# Substitutions at the interface of a minibinder and a bacterial histidine kinase

The target is a bacterial histidine kinase, possibly a single domain of it.

Target sequence: MIKVSELLKNKGHDVWSIGPDASVYDAIKLMADKEVGALIVIEDSKLVGVISERDYARKVILKGQSSKDMQIKEIMTTRVIYTKPEQTVEECMALMTEKHIRHLPIIEGEQLVGIISIGDLVKSIIAEQRFIIEQLGKYISG

Starting minibinder: SFKKKIYYIMLVRLFQILKIMDDNGDDEDEDEVFSVANEIFKGMEQGKLSKKTIKKFDKLVKKYSQ

Co-folded model of the target and the binder:
């Protein structure tokens, strides 16, 4: 099975961060500029949360609030669930399912080394499954 | 095992649905998708999956297929 370390090798190790007192608008702009669906929230060099496009959609847009008038700390996820590079993609699916989450920060030896999303997992798994399906297709009438 | 591969493929389909829901800003079936996924993970451990769970899965797949 594919490990998180292999997935990060293909995706890249870039992790974008922002402070909890910045506006939600600034967070969304950074996500758009960097083409990512989530940011790590850092305060005083510590991981204090995760904010995502989903948080914006559910906690700001649906409530009729302005993203320029809200701070990230008002909507961010504060109990951050994370994983490590040696875990498999399948184990990440189980964790995301159990915890109802869509993003997993990756910690190696107390260092943040990446973040993976539902989309990253799907892409990795589909590529693996397409190869397996091709191998099976050579021996199965279709 | 062959059953484990089938359950894994089913989980991938559910995660594809979650991706579609995220892309469309649609969360109508979010709880059902996670519930069915959890049942499939339990089925992988137990070596069996209920017919009721399979029907829920099929309904979700049909709804999010073209």
């Amino acid at each position: 099975m594919i490990k998180v370390s292999e997935l990060l090798k293909n995706k890249g190790h870039d992790v974008w961060s922002i402070g909890p007192d910045a506006s939600v608008y600034d967070a969304i702009k950074l996500m758009a500029d960097k083409e990512v669906g989530a940011l790590i929230v850092i305060e005083d060099s510590k991981l204090v949360g995760v904010i995502s496009e989903r948080d914006y959609a559910r906690k700001v847009i649906l409530k009729g609030q302005s993203s320029k008038d809200m701070q990230i700390k008002e909507i961010m996820t504060t109990r951050v669930i994370y994983t490590k590079p040696e875990q498999t993609v399948e184990e990440c699916m189980a964790l995301m399912t159990e915890k109802h989450i869509r993003h997993l920060p990756i910690i190696e030896g107390e260092q943040l080394v990446g973040i993976i999303s539902i989309g990253d997992l799907v892409k990795s798994i589909i590529a693996e499954q397409r190869f397996i399906i091709e191998q099976l297709g050579k021996y199965i009438s279709g | 095992s062959f059953k484990k591969k089938i359950y894994y493929i089913m989980l991938v389909r559910l995660f594809q649905i979650l991706k579609i829901m995220d892309d469309n800003g649609d969360d109508e079936d979010e709880d059902e998708v996670f519930s069915v996924a959890n049942e499939i993970f339990k089925g992988m451990e137990q070596g069996k999956l209920s017919k009721k769970t399979i029907k829920k899965f099929d309904k979700l797949v049909k709804k999010y297929s073209q």

All structures and effects on binding described here are computed predictions, not measurements.

## 1. K4R, K19L and N38E

Built from the starting design, the K4R/K19L/N38E variant is predicted to be the stronger binder. On helix 1, R4 forms a salt bridge to target E90, where lysine had no steady partner. K19 lay against target G119, and leucine adds the neighbouring I118 and V122, a good match for an aliphatic side chain. On helix 2, E38 rests on target T97, which asparagine only grazed. Any of the three could be responsible, and all carry forward as the running best.

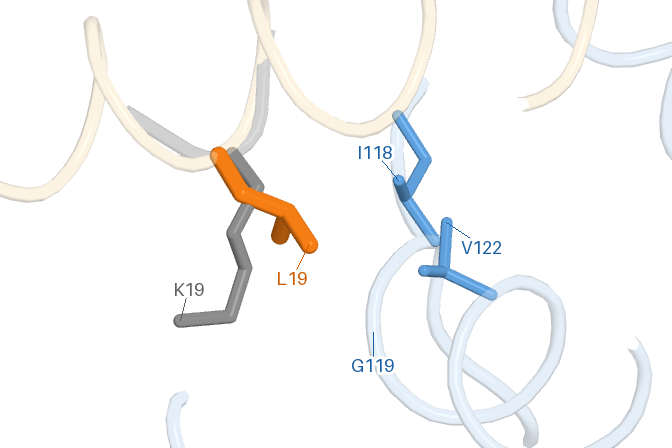
K19L beside target I118, G119 and V122, with the old side chain gray, the new one orange and target residues blue. In every panel, a dashed line is a polar contact in that particular model; the text counts only contacts that most of the models share.

## 2. E38H, F41M and M44R

The E38H/F41M/M44R variant looks, in the prediction, like a much worse binder than the running best. All three substitutions lie on helix 2. H38 hardly reaches target T97, M41 keeps target A94 and T97 but loses M93, and R44 gives up a marginal contact with target E90. Thinner packing along this helix is the likely cost.

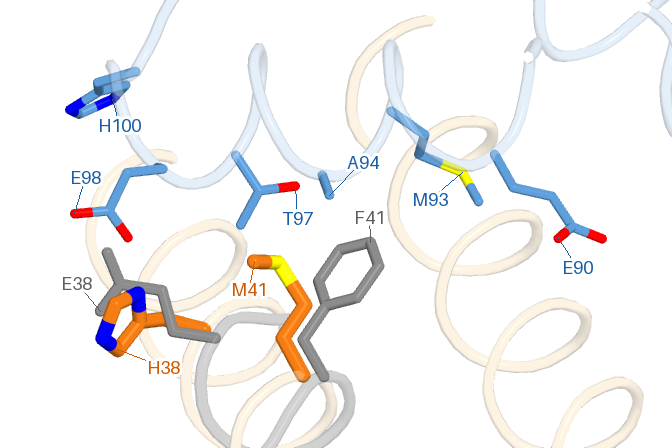
F41M and E38H near target M93, A94, T97 and H100.

## 3. L11Y and F34Y

With L11Y and F34Y, the modelled interaction suffers badly. L11 only brushed target M93, whereas Y11 packs there and hydrogen-bonds to target T97 and the backbone of M93 and A94. Y34 retains target T97 and H100 and adds a hydrogen bond to R102. However, binder Y8, A37 and F41 each lose packing, so the new polar bonds may come at the expense of nonpolar fit.

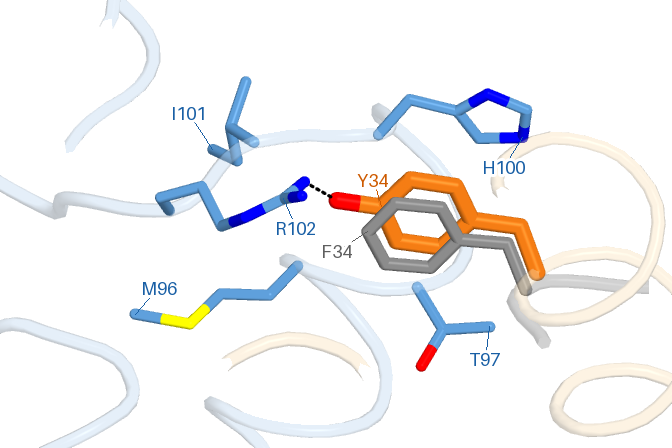
F34Y among target M96, T97, H100 and R102.

## 4. I9H and F15Q

Introducing I9H and F15Q gives a far weaker predicted binder. In the running best, I9 touches target I133 and L136, and F15 sits among target M93, M96 and I118. The variant cannot be placed reliably, so its contacts are unknown. Making two hydrophobic contact residues more polar plausibly undermines the docking of helix 1.

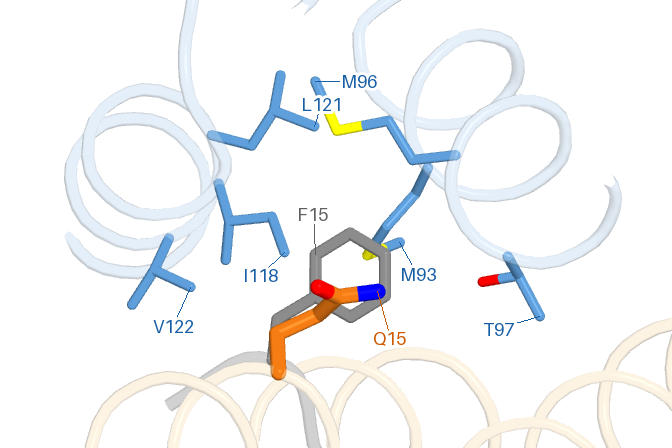
F15Q with target M93, M96 and I118.

## 5. Y8F and L14M

The Y8F/L14M variant is predicted to bind about as well as the running best. F8 keeps tyrosine's contacts with target M1, E90, M93 and I125, suggesting that the hydroxyl is dispensable. Binder position 14 has no steady partner with either side chain. Neither substitution is kept from this variant.

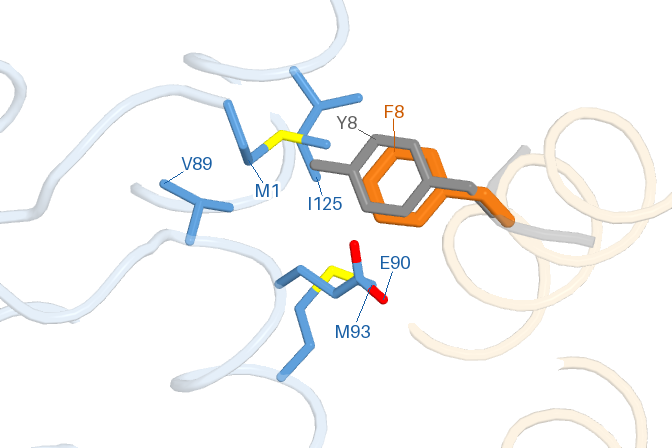
Y8F against target M1, E90, M93 and I125.

## 6. R4Q, Y8F and E30F

The computed interaction deteriorates sharply with R4Q, Y8F and E30F. F8 again preserves its contacts, but Q4 loses the salt bridge to target E90. On helix 2, F30 merely leans on target R102, where glutamate paired with both R54 and R102. The missing charge pairs are the likeliest explanation.

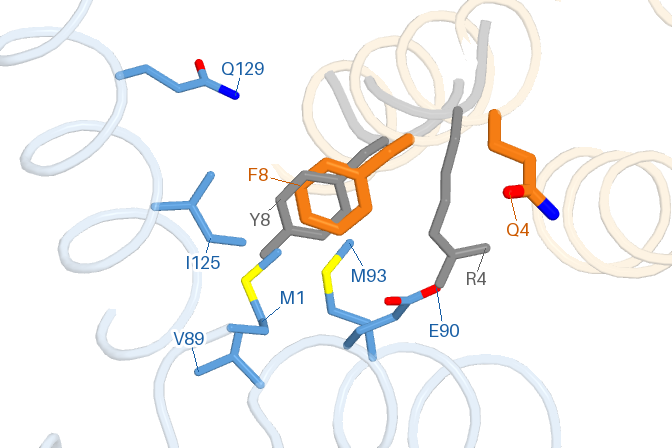
Y8F and R4Q near target M1, E90, M93 and I125.

## 7. L18E and E30Q

Made from the running best, L18E/E30Q is expected to be much the weaker binder. E18 keeps leucine's contact with target I118 and gains a salt bridge to R102, while Q30 reduces the bridges with target R54 and R102 to hydrogen bonds. Moving the charge is apparently a poor exchange, perhaps because it puts a carboxylate against a hydrophobic side chain.

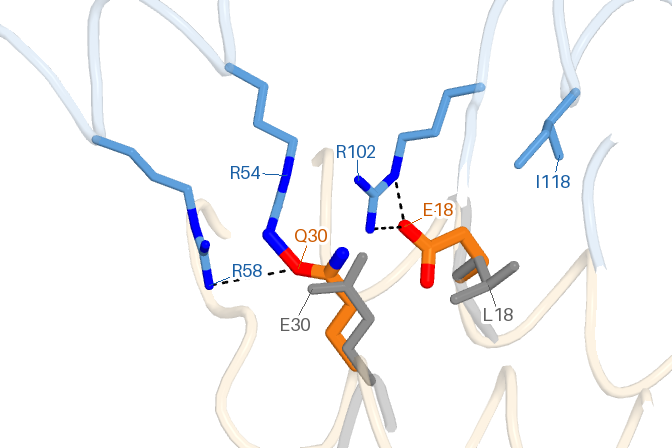
E30Q and L18E beside target R54, R58, R102 and I118.

## 8. I9W, L11F and F41H

As modelled, I9W/L11F/F41H looks neither better nor worse than the running best. W9 trades target I133 and L136 for I125 and Q129, and F11 firms up a glancing contact with target M93. H41 keeps target A94 but loses M93 and T97. Gains on helix 1 may offset losses on helix 2, and the running best stands.

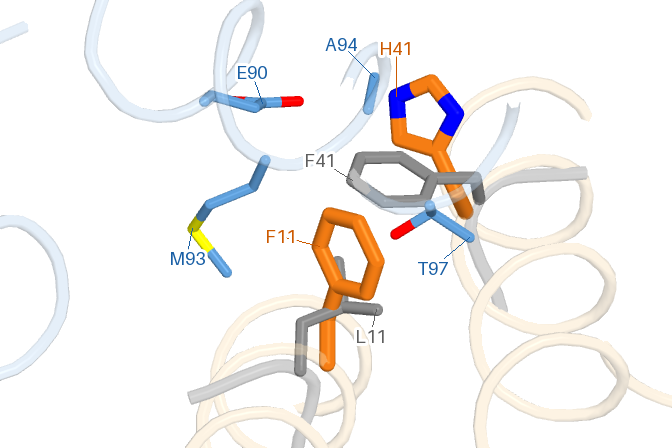
F41H and L11F around target M93, A94 and T97.

## 9. L11I and F34I

Predicted binding suffers with L11I and F34I. I11 sits more closely against target M93, but I34 holds only target H100 and lets go of T97. Binder F15 and L18 also lose target M96 and I118, respectively. A short, branched side chain at 34 probably cannot cover the surface that a ring does.

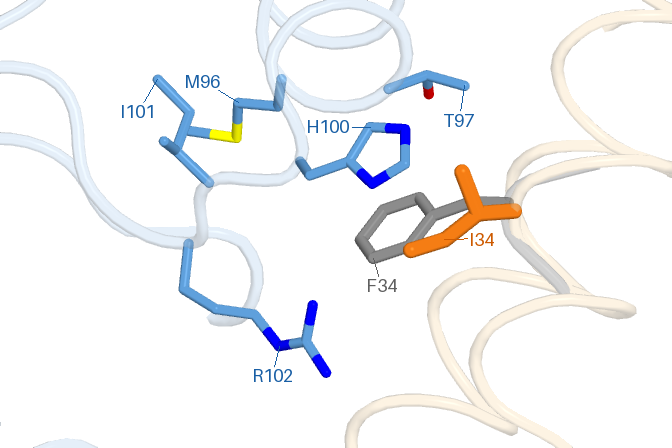
F34I next to target M96, T97 and H100.

## 10. E30D, E38D and F41M

The E30D/E38D/F41M variant is computed to bind far more weakly than its parent. D30 still bridges to target R54 and R102, but the shorter D38 scarcely reaches target T97, and M41 again misses target M93. The echo of variant 2 points toward binder positions 38 and 41, without separating them.

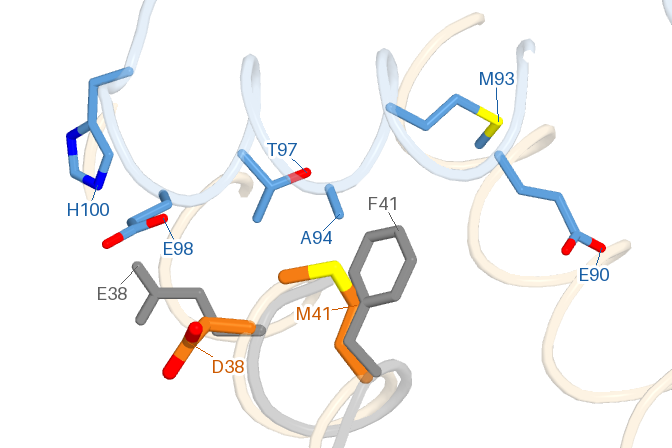
F41M and E38D facing target M93, A94, T97 and H100.

## 11. R4E, V12I and F41I

R4E/V12I/F41I looks like a worse binder in the prediction. I12 extends valine's contact with target I125 to M93 and I126. However, E4 reverses the charge that paired with target E90, and I41 loses the ring's contact with target M93. Those losses seem to outweigh the added packing.

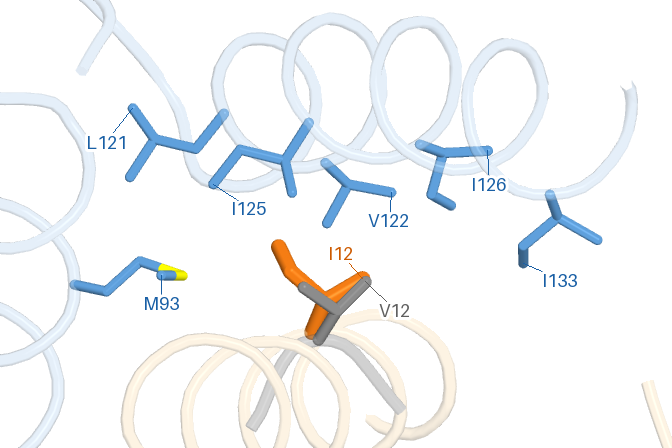
V12I among target M93, I125 and I126.

## 12. F15M, G25S and F34Y

The modelled interaction is greatly weakened by F15M, G25S and F34Y. M15 keeps target M93 and I118 but loses M96. Binder loop position 25 has no steady contact before or after, and Y34 stays on target T97 and H100. Methionine may fill the hydrophobic site less well, though tyrosine at 34, shared with variant 3, is also suspect.

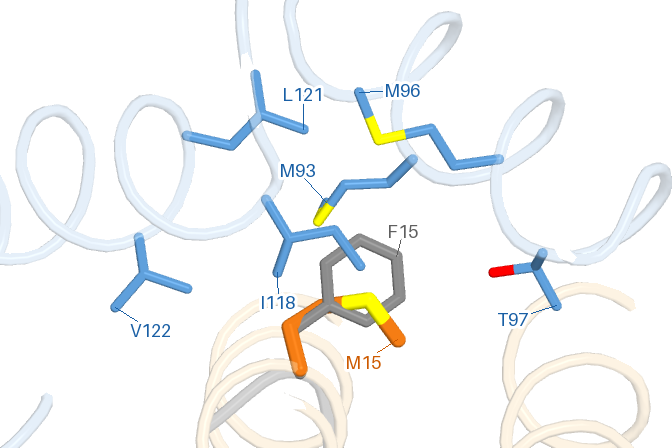
F15M beside target M93, M96 and I118.

## 13. D22M, E30P and F57I

Placing D22M, E30P and F57I in the running best yields a much weaker predicted binder. Both acids bridged to target R54 and R102; now M22 only packs against R102, and P30 against R54. On helix 3, I57 loses phenylalanine's contact with target I140. Removing the charge pairs is probably costly, and proline may also disturb helix 2.

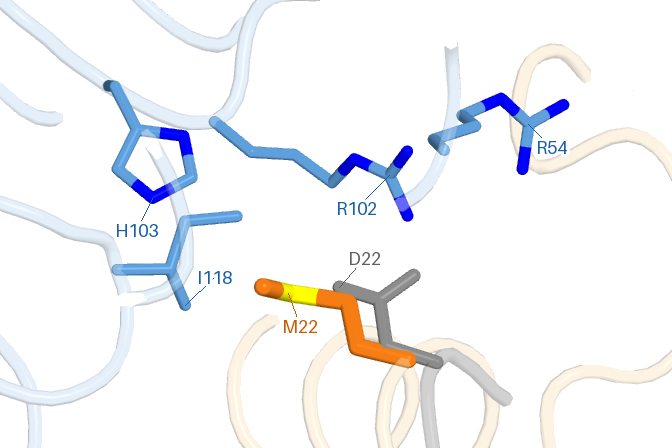
D22M near target R54, R102, H103 and I118.

## 14. Q16L, L18S and D22E

The Q16L/L18S/D22E variant looks far worse in predicted binding. L16 touches target V122 as glutamine did. S18 exchanges packing on target I118 for a hydrogen bond to R102, and E22 keeps the bridge to target R102 but loses R54. This suggests that hydrophobicity at 18, side-chain length at 22, or both matter.

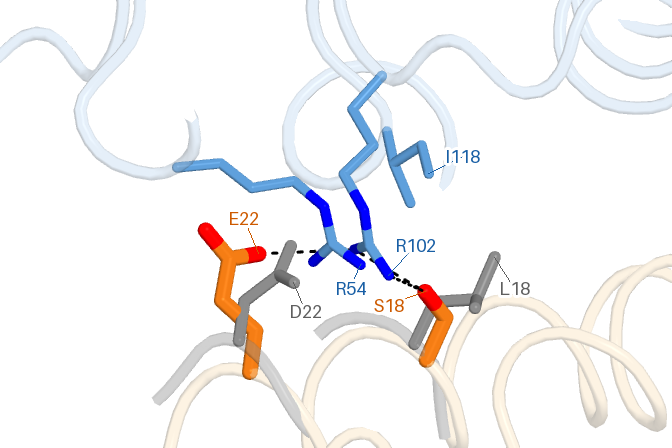
D22E and L18S with target R54, R102 and I118.

## 15. L11M and L19N

The computed interaction suffers heavily with L11M and L19N. M11 makes fuller contact with target M93, but N19 only skims target I118, G119 and V122, which leucine covered. A small amide is a poor partner for that nonpolar patch, making L19N the likelier cause.

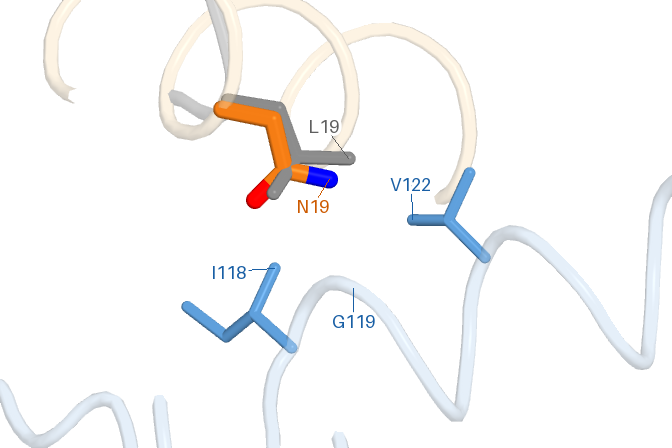
L19N opposite target I118, G119 and V122.

## 16. I6V, L11F and G25S

Derived from the running best, I6V/L11F/G25S is predicted to bind much more weakly. V6 loses a faint contact with target L136, F11 settles against target M93, and S25, like glycine, has no steady partner. Binder Y8, Q16 and D22 lose some packing, while F15 and L18 gain contacts. These shifts do not explain so large a drop, particularly as L11F also appears in the neutral variant 8.

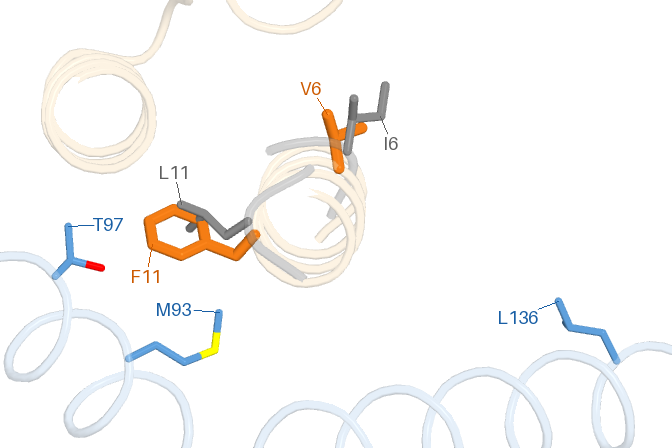
L11F and I6V with target M93, T97 and L136.

## 17. Y8R, F15Y and A37M

In the model, Y8R/F15Y/A37M looks like a much poorer binder. R8 replaces the ring's packing on target M1, E90, M93 and I125 with only glancing contacts. Y15 hydrogen-bonds to target T97 and the M93 backbone and trades M96 for V122, while M37 stays on target T97. Losing the ring at 8 and adding a hydroxyl at the largely nonpolar site of 15 could both hurt.

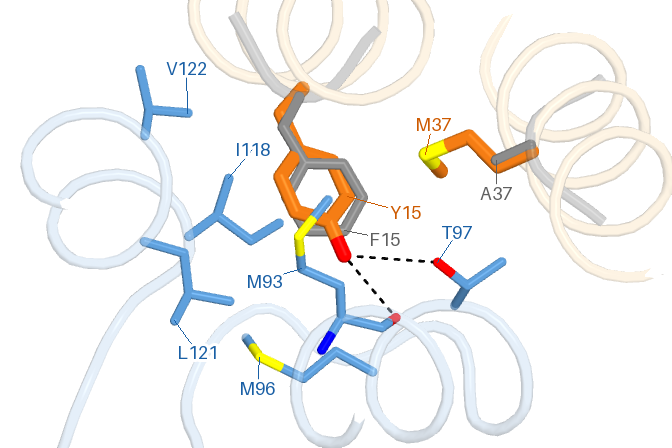
F15Y and A37M among target M93, M96, T97, I118 and V122.

## 18. Y8F and F34W

The predicted interaction benefits from Y8F and F34W. F8 keeps tyrosine's partners, while W34 retains target T97 and H100 and reaches M96 as well. Binder E38 gains a hydrogen bond to target H100. Since Y8F was part of the neutral variant 5, the larger indole is the probable source, although it is never tested alone. Both substitutions enter the running best.

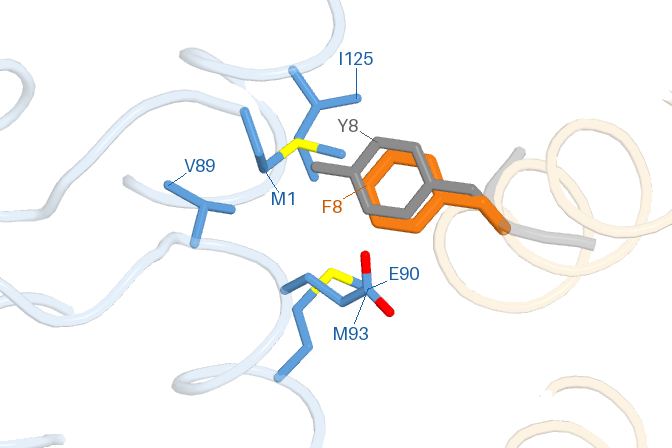
Y8F beside target M1, E90, M93 and I125.

## 19. R4P and F41N

Built on the new running best, R4P/F41N is predicted to be the weaker binder. P4 loses the salt bridge to target E90. N41 keeps target A94 and T97 and hydrogen-bonds to the A94 backbone, but loses M93. Binder F8 and W34 also slip off target M1 and M96, respectively. The hydrogen bond apparently cannot repay the lost charge pair and packing.

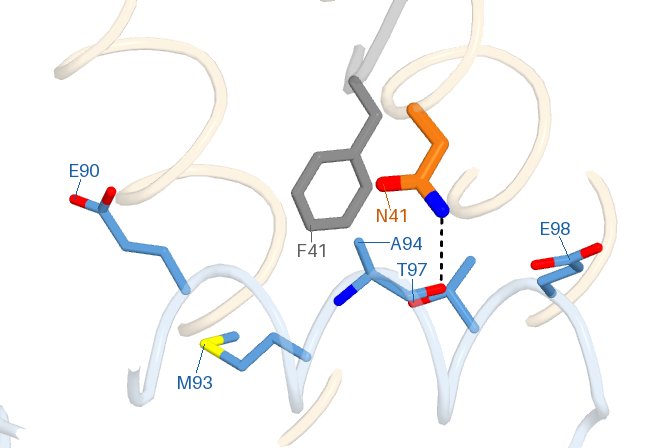
F41N near target M93, A94 and T97.

## The best design and what the target favors

The best design overall is variant 18, carrying K4R, Y8F, K19L, F34W and N38E. Its interface is modelled with confidence, and it is predicted to bind far better than the start.

Final sequence: SFKRKIYFIMLVRLFQILLIMDDNGDDEDEDEVWSVAEEIFKGMEQGKLSKKTIKKFDKLVKKYSQ

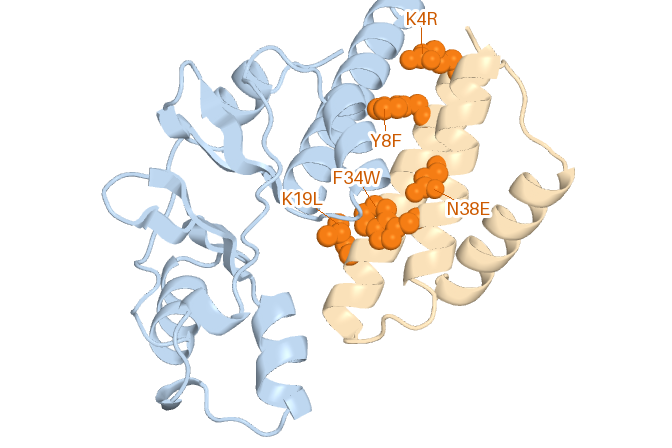
The final complex, with the target pale blue, the binder pale orange and side chains that differ from the start as orange spheres.

Because substitutions always came in groups, preferences at single positions are inferences. The predictions favor a hydrophobic face on helix 1, with F8, V12, F15, L18 and L19 covering target M93, M96, I118, V122 and I125. On helix 2 they favor large aromatics, W34 over target M96, T97 and H100 and F41 over target M93, A94 and T97, with E38 long enough to reach target T97 and H100.

Around this core they favor complementary charge: R4 for target E90, D22 and E30 for target R54 and R102, and the loop's D27 for target R54 and R58. They argue against removing those charges, putting polar side chains at binder positions 15, 18 or 19, or giving up the rings at 8, 15, 34 and 41. On this surface, new hydrogen bonds gained in place of nonpolar packing or salt bridges generally accompany weaker predicted binding.